The starting design is a 72-residue minibinder that lays two helices against a tetratricopeptide repeat protein from Nostocales. Every structure and binding outcome described here comes from computational prediction, and none has been measured in an experiment.

Target sequence: MRAKTLFQEVIQKAENINWHRVINSAQNWLADIAIEQGERHEAQQLITKGLTVAESSNNKRRLARYQRSFARWEKQWGSIESARHYATKAMNGFNLLGMLRDAEEMKWFLDALG

Starting binder: MKYNFPAFTDDQMYRFKVDLISLVLEAQDASDDSPNAEDLNYRYDRLAMKIVSANSAELEDAYYEFLELISQ

Modelled complex:
Amino acid sequence: MRAKTLFQEVIQKAENINWHRVINSAQNWLADIAIEQGERHEAQQLITKGLTVAESSNNKRRLARYQRSFARWEKQWGSIESARHYATKAMNGFNLLGMLRDAEEMKWFLDALG
Amino acid sequence: MKYNFPAFTDDQMYRFKVDLISLVLEAQDASDDSPNAEDLNYRYDRLAMKIVSANSAELEDAYYEFLELISQ
Repeated sequence: MRAKTLFQEVIQKAENINWHRVINSAQNWLADIAIEQGERHEAQQLITKGLTVAESSNNKRRLARYQRSFARWEKQWGSIESARHYATKAMNGFNLLGMLRDAEEMKWFLDALG
Repeated sequence: MKYNFPAFTDDQMYRFKVDLISLVLEAQDASDDSPNAEDLNYRYDRLAMKIVSANSAELEDAYYEFLELISQ
């Protein structure tokens, strides 16, 4: 059973009952899977949508997680400067939320960018 | 193997995974107000990963882990 198919079904069922928190969260998992699979455009579409939803709902944890996903996307297909920008935003968001493991991950990500 | 956990067919296991992952993702987002939010967020991420690849025995274990996490 593939992880992608499972999260797609989670989203489909959540959409049927307007379970927005689950939709937005599961779409983030799909975006990261798409990045791992080299699916540039699918990942970009999911991340862009997720950032917009997270900002409009003022969901700071979800916003930071999507910013992390976008940093990964930018590192792979975009620019190092943009990857640094979004990783810094994610790190700051994780620190403010007390999510110290996630913030440390972003510090390592930034260090690796050089 | 625990005595009371059902013996799922493959289709039933898939459907149970979909439902359980949905609950895990909701519980994770809801944990923002918990005094242990950072640890719970991490444990829910790991739990979602376990459920995705679980066989029947692993799925039973993940279900009981979920019940434990939501009781905190």

One end of the interface is largely nonpolar. The binder's Tyr14, Lys17, Val18 and Ile21, on its first helix, and Val52, on its second, gather around the target's N-terminal stretch, including Leu6, Phe7 and Val10. Nearby, binder Asp19 pairs with target Lys13. In the middle, binder Leu25 lies against target Ser25 and Ala26, binder Ser22 and Glu26 meet target Trp19, and binder Ala48 and Met49 touch target Trp29.

The other end is charged, with the binder's Glu26, Asp29, Asp32, Glu38, Asp39 and Asp45 facing the target's Arg21, Arg61, Arg62, Arg65 and Arg101. Each mutant is made from the best design so far, the incumbent, and is compared with it.

## Mutant 1: L25N

L25N is predicted to impair binding severely. The binder's Leu25, midway along the first helix, rests against target Ser25 and Ala26. With asparagine there, the complex cannot be modelled reliably, so there are no new contacts to interpret. A small polar amide would plausibly be a poor replacement for a nonpolar side chain in this sheltered spot.

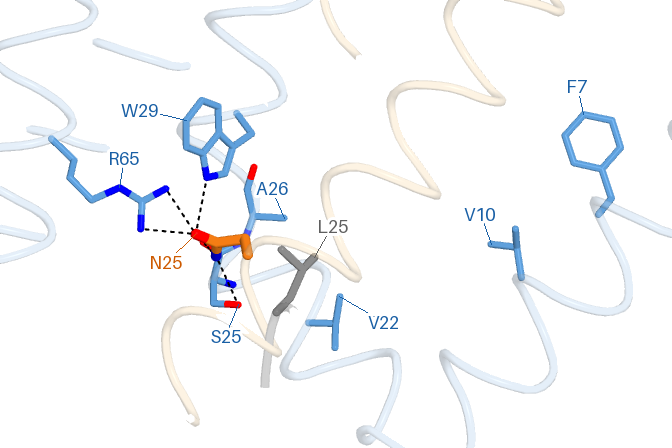
L25N near target Ser25, Ala26 and Trp29, with the old side chain in gray, the new one in orange and target residues in blue. Each close-up shows one of several predicted models, with close polar atoms joined by dashes; some don't hold up in repeat predictions, and the text doesn't count them.

## Mutant 2: L25I

Predicted binding falls sharply with L25I. Isoleucine keeps the contact with target Ala26 but trades Ser25 for Val22. Elsewhere, binder Asp29 gains a salt bridge to target Arg61, and binder Glu38 leaves target Gly98. Isoleucine is as large and as nonpolar as leucine but branches closer to the backbone, which suggests that this site selects for shape as well as hydrophobicity.

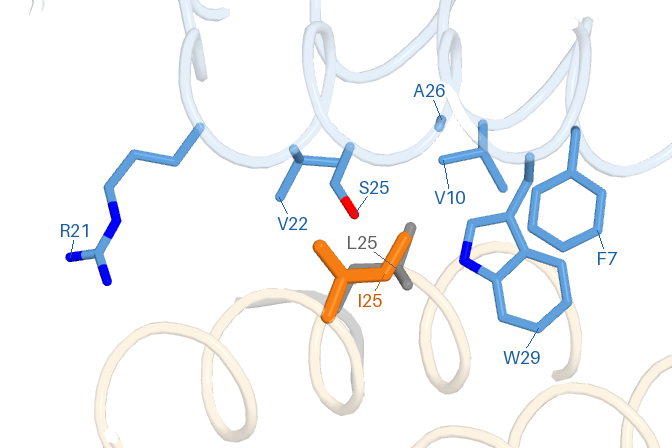
L25I with target Val22, Ser25 and Ala26 among the surrounding residues.

## Mutant 3: M49S

The substitution M49S is predicted to impair binding greatly. Met49, on the binder's second helix, lies against the indole ring of target Trp29, which the much shorter serine only grazes. Binder Asp45 also ends up near target Asp102, an unfavorable meeting of negative charges. Losing the nonpolar cover over the tryptophan is a likely cause, and the repulsion may add to it.

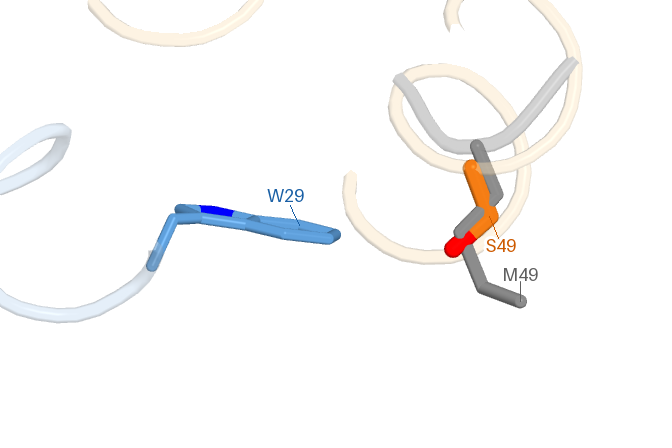
M49S beside target Trp29.

## Mutant 4: V52L

V52L is predicted to impair binding. Leucine reaches the same target residues as the binder's valine did, Ala3, Leu6 and Phe7, while binder Tyr14 loses touch with target Met1. These contacts do little to explain the result. Valine's compact shape, branched at the beta carbon, may simply fit the patch better.

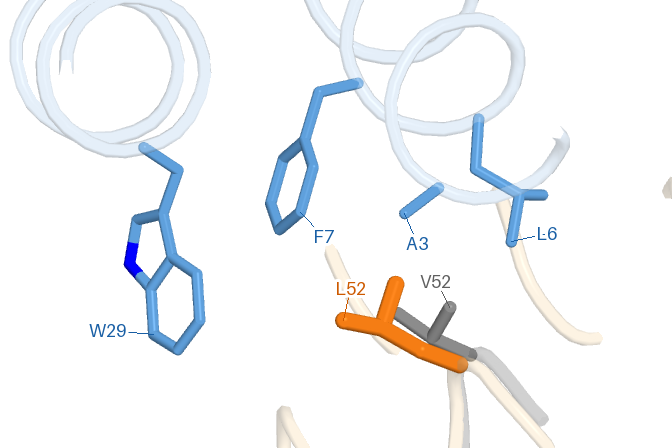
V52L among target Ala3, Leu6, Phe7 and Trp29.

## Mutant 5: D29E

D29E is predicted to improve binding, and the mutant becomes the incumbent. Asp29, on the binder's first helix, touches target Arg21, makes a backbone hydrogen bond with it and forms a salt bridge with target Arg62. Glutamate gives up that hydrogen bond but keeps the other interactions, and it adds a contact with target Ser25 and a hydrogen bond to target Asn59. The extra methylene seems to let the carboxylate reach a better set of partners.

Binder Tyr14 loses target Met1 here too, so that loss alone is unlikely to explain the V52L result.

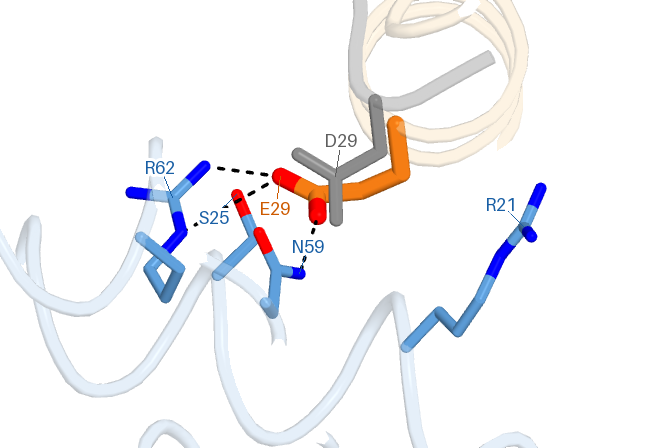
D29E with target Arg21, Ser25, Asn59 and Arg62.

## Mutant 6: E29Q

With E29Q, predicted binding suffers a large setback. Glutamine has nearly the shape of glutamate but no charge. The salt bridge to target Arg62 becomes a hydrogen bond, the contacts with target Ser25 and Asn59 disappear, and the side chain stays beside target Arg21, bonding to its backbone. The right length is evidently not enough, and the charge probably helps hold the residue between Asn59 and Arg62.

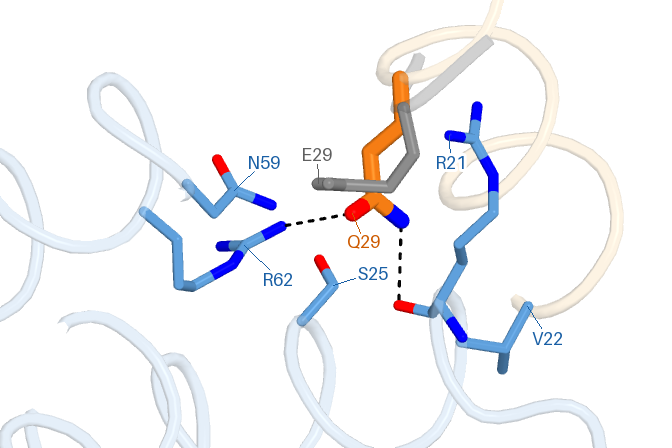
E29Q near target Arg21, Ser25, Asn59 and Arg62.

## Mutant 7: D45A

D45A is predicted to impair binding drastically. In the incumbent, Asp45 on the binder's second helix forms a salt bridge with target Arg65. Alanine cannot make that pairing, and no dependable arrangement of the two proteins emerges. The salt bridge may therefore be an anchor for this helix.

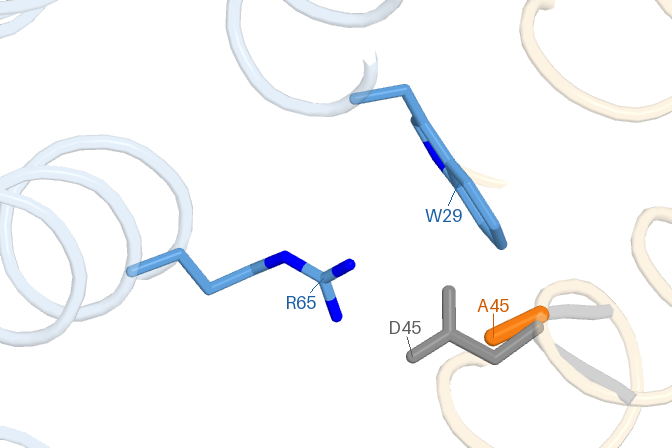
D45A laid onto the earlier design's pose, beside target Trp29 and Arg65.

## Mutant 8: L25W

A steep drop in predicted binding follows L25W. The binder's leucine fits against target Ser25 and Ala26, whereas the tryptophan mutant yields no trustworthy model of the complex. The indole is probably too bulky for the space. Together with asparagine and isoleucine, it points to a site that is particular about size, polarity and branching.

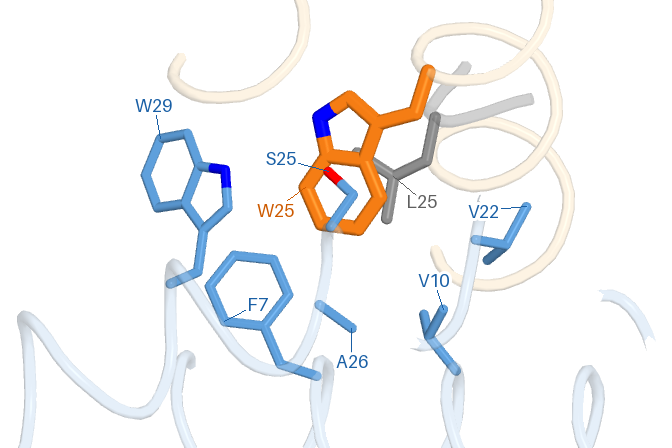
L25W amid target Phe7, Val10, Val22, Ser25, Ala26 and Trp29.

## Mutant 9: A30M

A30M is predicted to impair binding. Ala30, on the binder's first helix, is only just within reach of target Arg21, and methionine makes fuller contact with it. The contacts offer no clear reason for the decline, but they show that touching more of the target does not guarantee a better prediction.

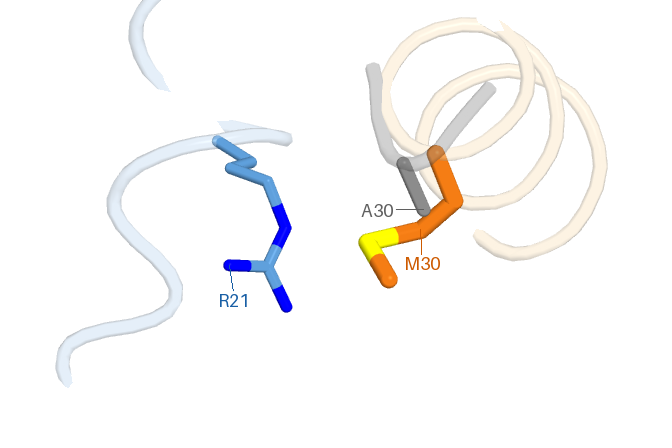
A30M next to target Arg21.

## Mutant 10: E26L

Predicted binding weakens with E26L. The binder's Glu26 lies against target Trp19, hydrogen-bonds to it and forms a salt bridge with target Arg21. Leucine still touches Trp19 and adds target Val22, but it can make neither polar interaction.

The surroundings shift as well. Binder Glu29 and Asp32 now pair with Arg21, while binder Ser22, Leu25 and Asp39 lose their links to target Trp19, Ser25 and Arg101, respectively. The new pairings apparently do not make up for what a well-placed glutamate supplied.

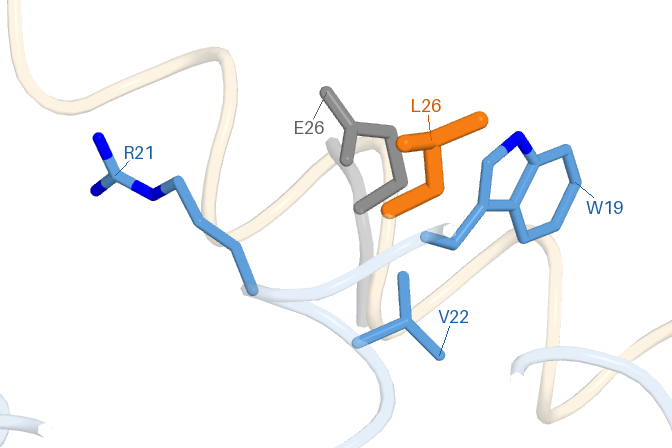
E26L with target Trp19, Arg21 and Val22.

## Mutant 11: E29L

E29L is predicted to impair binding. Leucine lies along target Arg21 and Arg62 and makes a backbone hydrogen bond with Arg21, but the salt bridge, the hydrogen bond to target Asn59 and the contact with target Ser25 are gone. This again suggests that the carboxylate matters. The penalty is smaller than for glutamine, perhaps because nonpolar contact with the arginine side chains offers partial compensation.

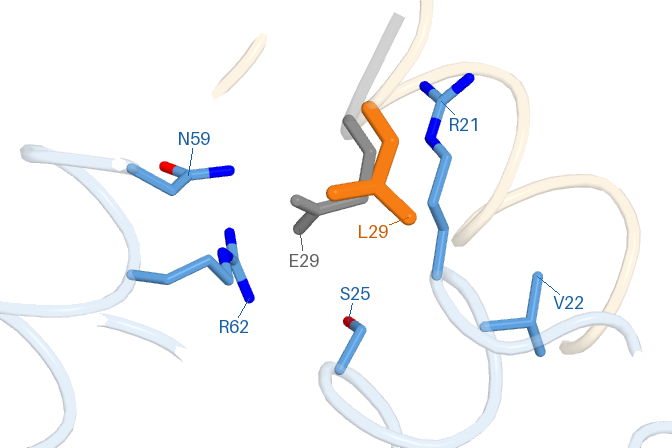
E29L near target Arg21, Ser25, Asn59 and Arg62.

## Mutant 12: E26D

Shortening the acid with E26D is predicted to impair binding. Aspartate retains the hydrogen bond and contact with target Trp19 and the salt bridge to target Arg21, and it also touches target Val22. The contacts therefore do not account for the outcome. The shorter side chain may reach its partners with poorer geometry, and aspartate is generally less favorable in a helix than glutamate.

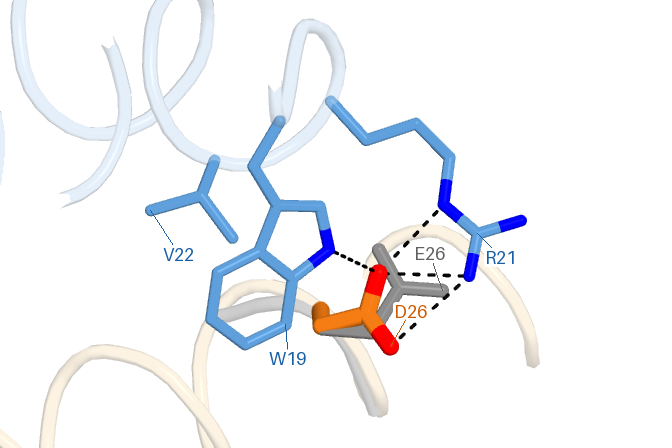
E26D with target Trp19, Arg21 and Val22.

## Mutant 13: K17F

K17F brings a major loss in predicted binding. Lys17, on the binder's first helix, rests against target Leu6, whereas phenylalanine only brushes Leu6 and Arg2. Binder Val52 and Ala54 gain backbone hydrogen bonds with target Arg2, and binder Asp39 loses its salt bridge to target Arg101. Lysine's flexible hydrocarbon stem may follow this surface in a way that a rigid ring cannot.

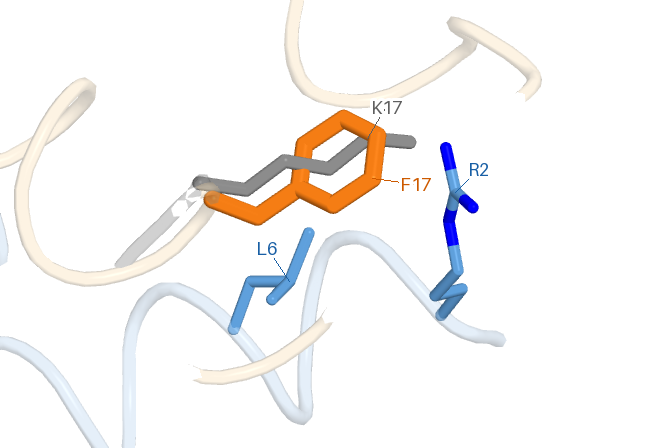
K17F beside target Arg2 and Leu6.

## Mutant 14: Y42W

Y42W leaves predicted binding essentially unchanged, and the incumbent stays. Tyr42, on the binder's second helix, lies against target Arg101, and tryptophan does the same. Both offer a flat aromatic face, which generally suits the positively charged guanidinium group of arginine.

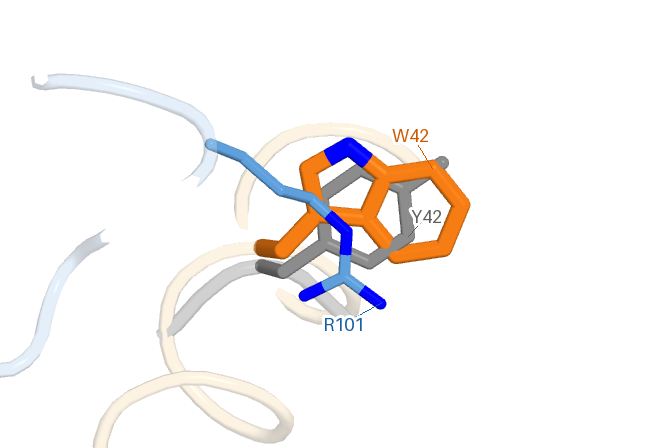
Y42W against target Arg101.

## Mutant 15: V52I

V52I makes no appreciable difference to predicted binding and is not carried forward. Isoleucine keeps valine's contacts with target Ala3, Leu6 and Phe7 and extends to target Trp29. It shares valine's beta branch, which leucine lacks, so branching may matter more than volume at this binder position.

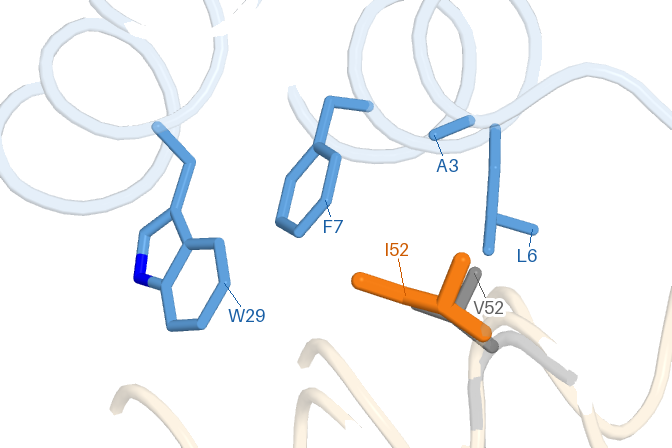
V52I among target Ala3, Leu6, Phe7 and Trp29.

## Mutant 16: L23I

L23I is predicted to impair binding. Position 23, on the binder's first helix, has only marginal contact with target Trp19 as either leucine or isoleucine. The distant salt bridge between binder Asp39 and target Arg101 is lost. The local contacts do not explain this, and the effect may be indirect, through the way the binder's helices sit together.

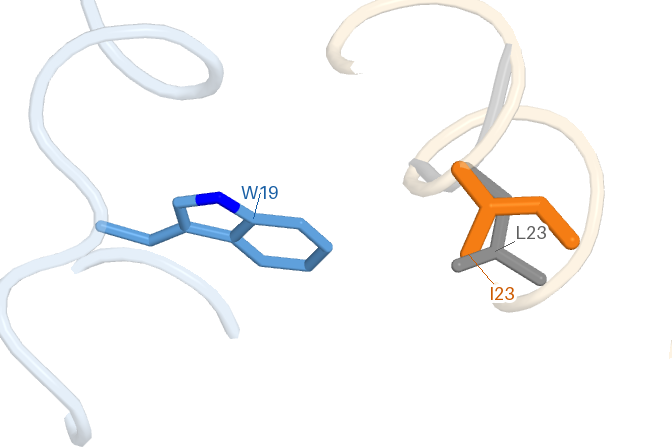
L23I near target Trp19.

## Mutant 17: Y42L

Predicted binding deteriorates markedly with Y42L. Leucine scarcely reaches target Arg101, which the tyrosine ring had covered. Binder Glu38 and Asp39 both lose their salt bridges to that arginine, and the binder's own Arg46 comes close to it, bringing positive charges together. Binder Glu29 gains a backbone hydrogen bond with target Arg21. Since tryptophan is tolerated, an aromatic ring here probably helps position Arg101 for its acidic partners.

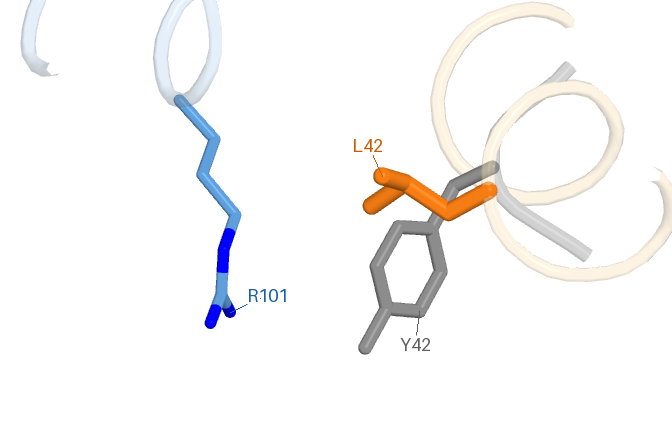
Y42L beside target Arg101.

## Mutant 18: A48I

A48I is predicted to improve binding, making this mutant the incumbent. Ala48, on the binder's second helix, touches only target Trp29, while isoleucine reaches both Trp29 and Phe7. Binder Asp45 now also contacts Trp29, and binder Tyr14 regains target Met1. The larger nonpolar side chain appears to fill space that alanine left open beside the target's aromatic rings.

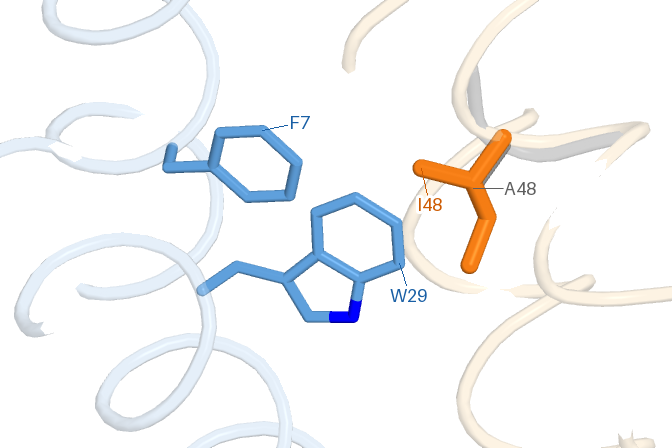
A48I with target Phe7 and Trp29.

## The resulting design

The best design overall is D29E+A48I. It is predicted to bind far better than the starting design, and its interface is modelled with confidence.

Final binder: MKYNFPAFTDDQMYRFKVDLISLVLEAQEASDDSPNAEDLNYRYDRLIMKIVSANSAELEDAYYEFLELISQ

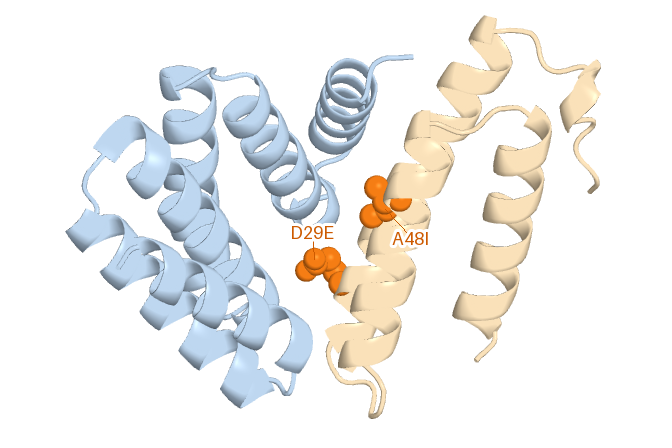
The whole final complex, with the target in pale blue, the binder in pale orange and the side chains changed by D29E+A48I as orange spheres.

## What this target wants

The predictions favor closely fitted nonpolar side chains over the target's Leu6, Phe7, Ala26 and Trp29. On the binder, that means leucine at 25, isoleucine at 48, methionine rather than serine at 49, and valine or isoleucine at 52, with lysine preferred to phenylalanine at 17. Binder Tyr14, Val18 and Ile21 also cover this end of the interface, but their preferences are untested.

Toward the target's arginines, the predictions favor acids of the right reach. Binder Glu26 serves target Trp19 and Arg21, binder Glu29 links target Asn59 and Arg62, and binder Asp45 pairs with target Arg65. Tyrosine or tryptophan at binder position 42 suits target Arg101.

The changes to avoid, on these predictions, are removing those charges, shortening the glutamates, losing the aromatic ring at 42 and altering the shape of Leu25. Peripheral binder positions are not free either, since Leu23 and Ala30 both fare better than the replacements tried. Added bulk is favored where it appears to fill a nonpolar gap, as at position 48, and not merely because it touches more of the target.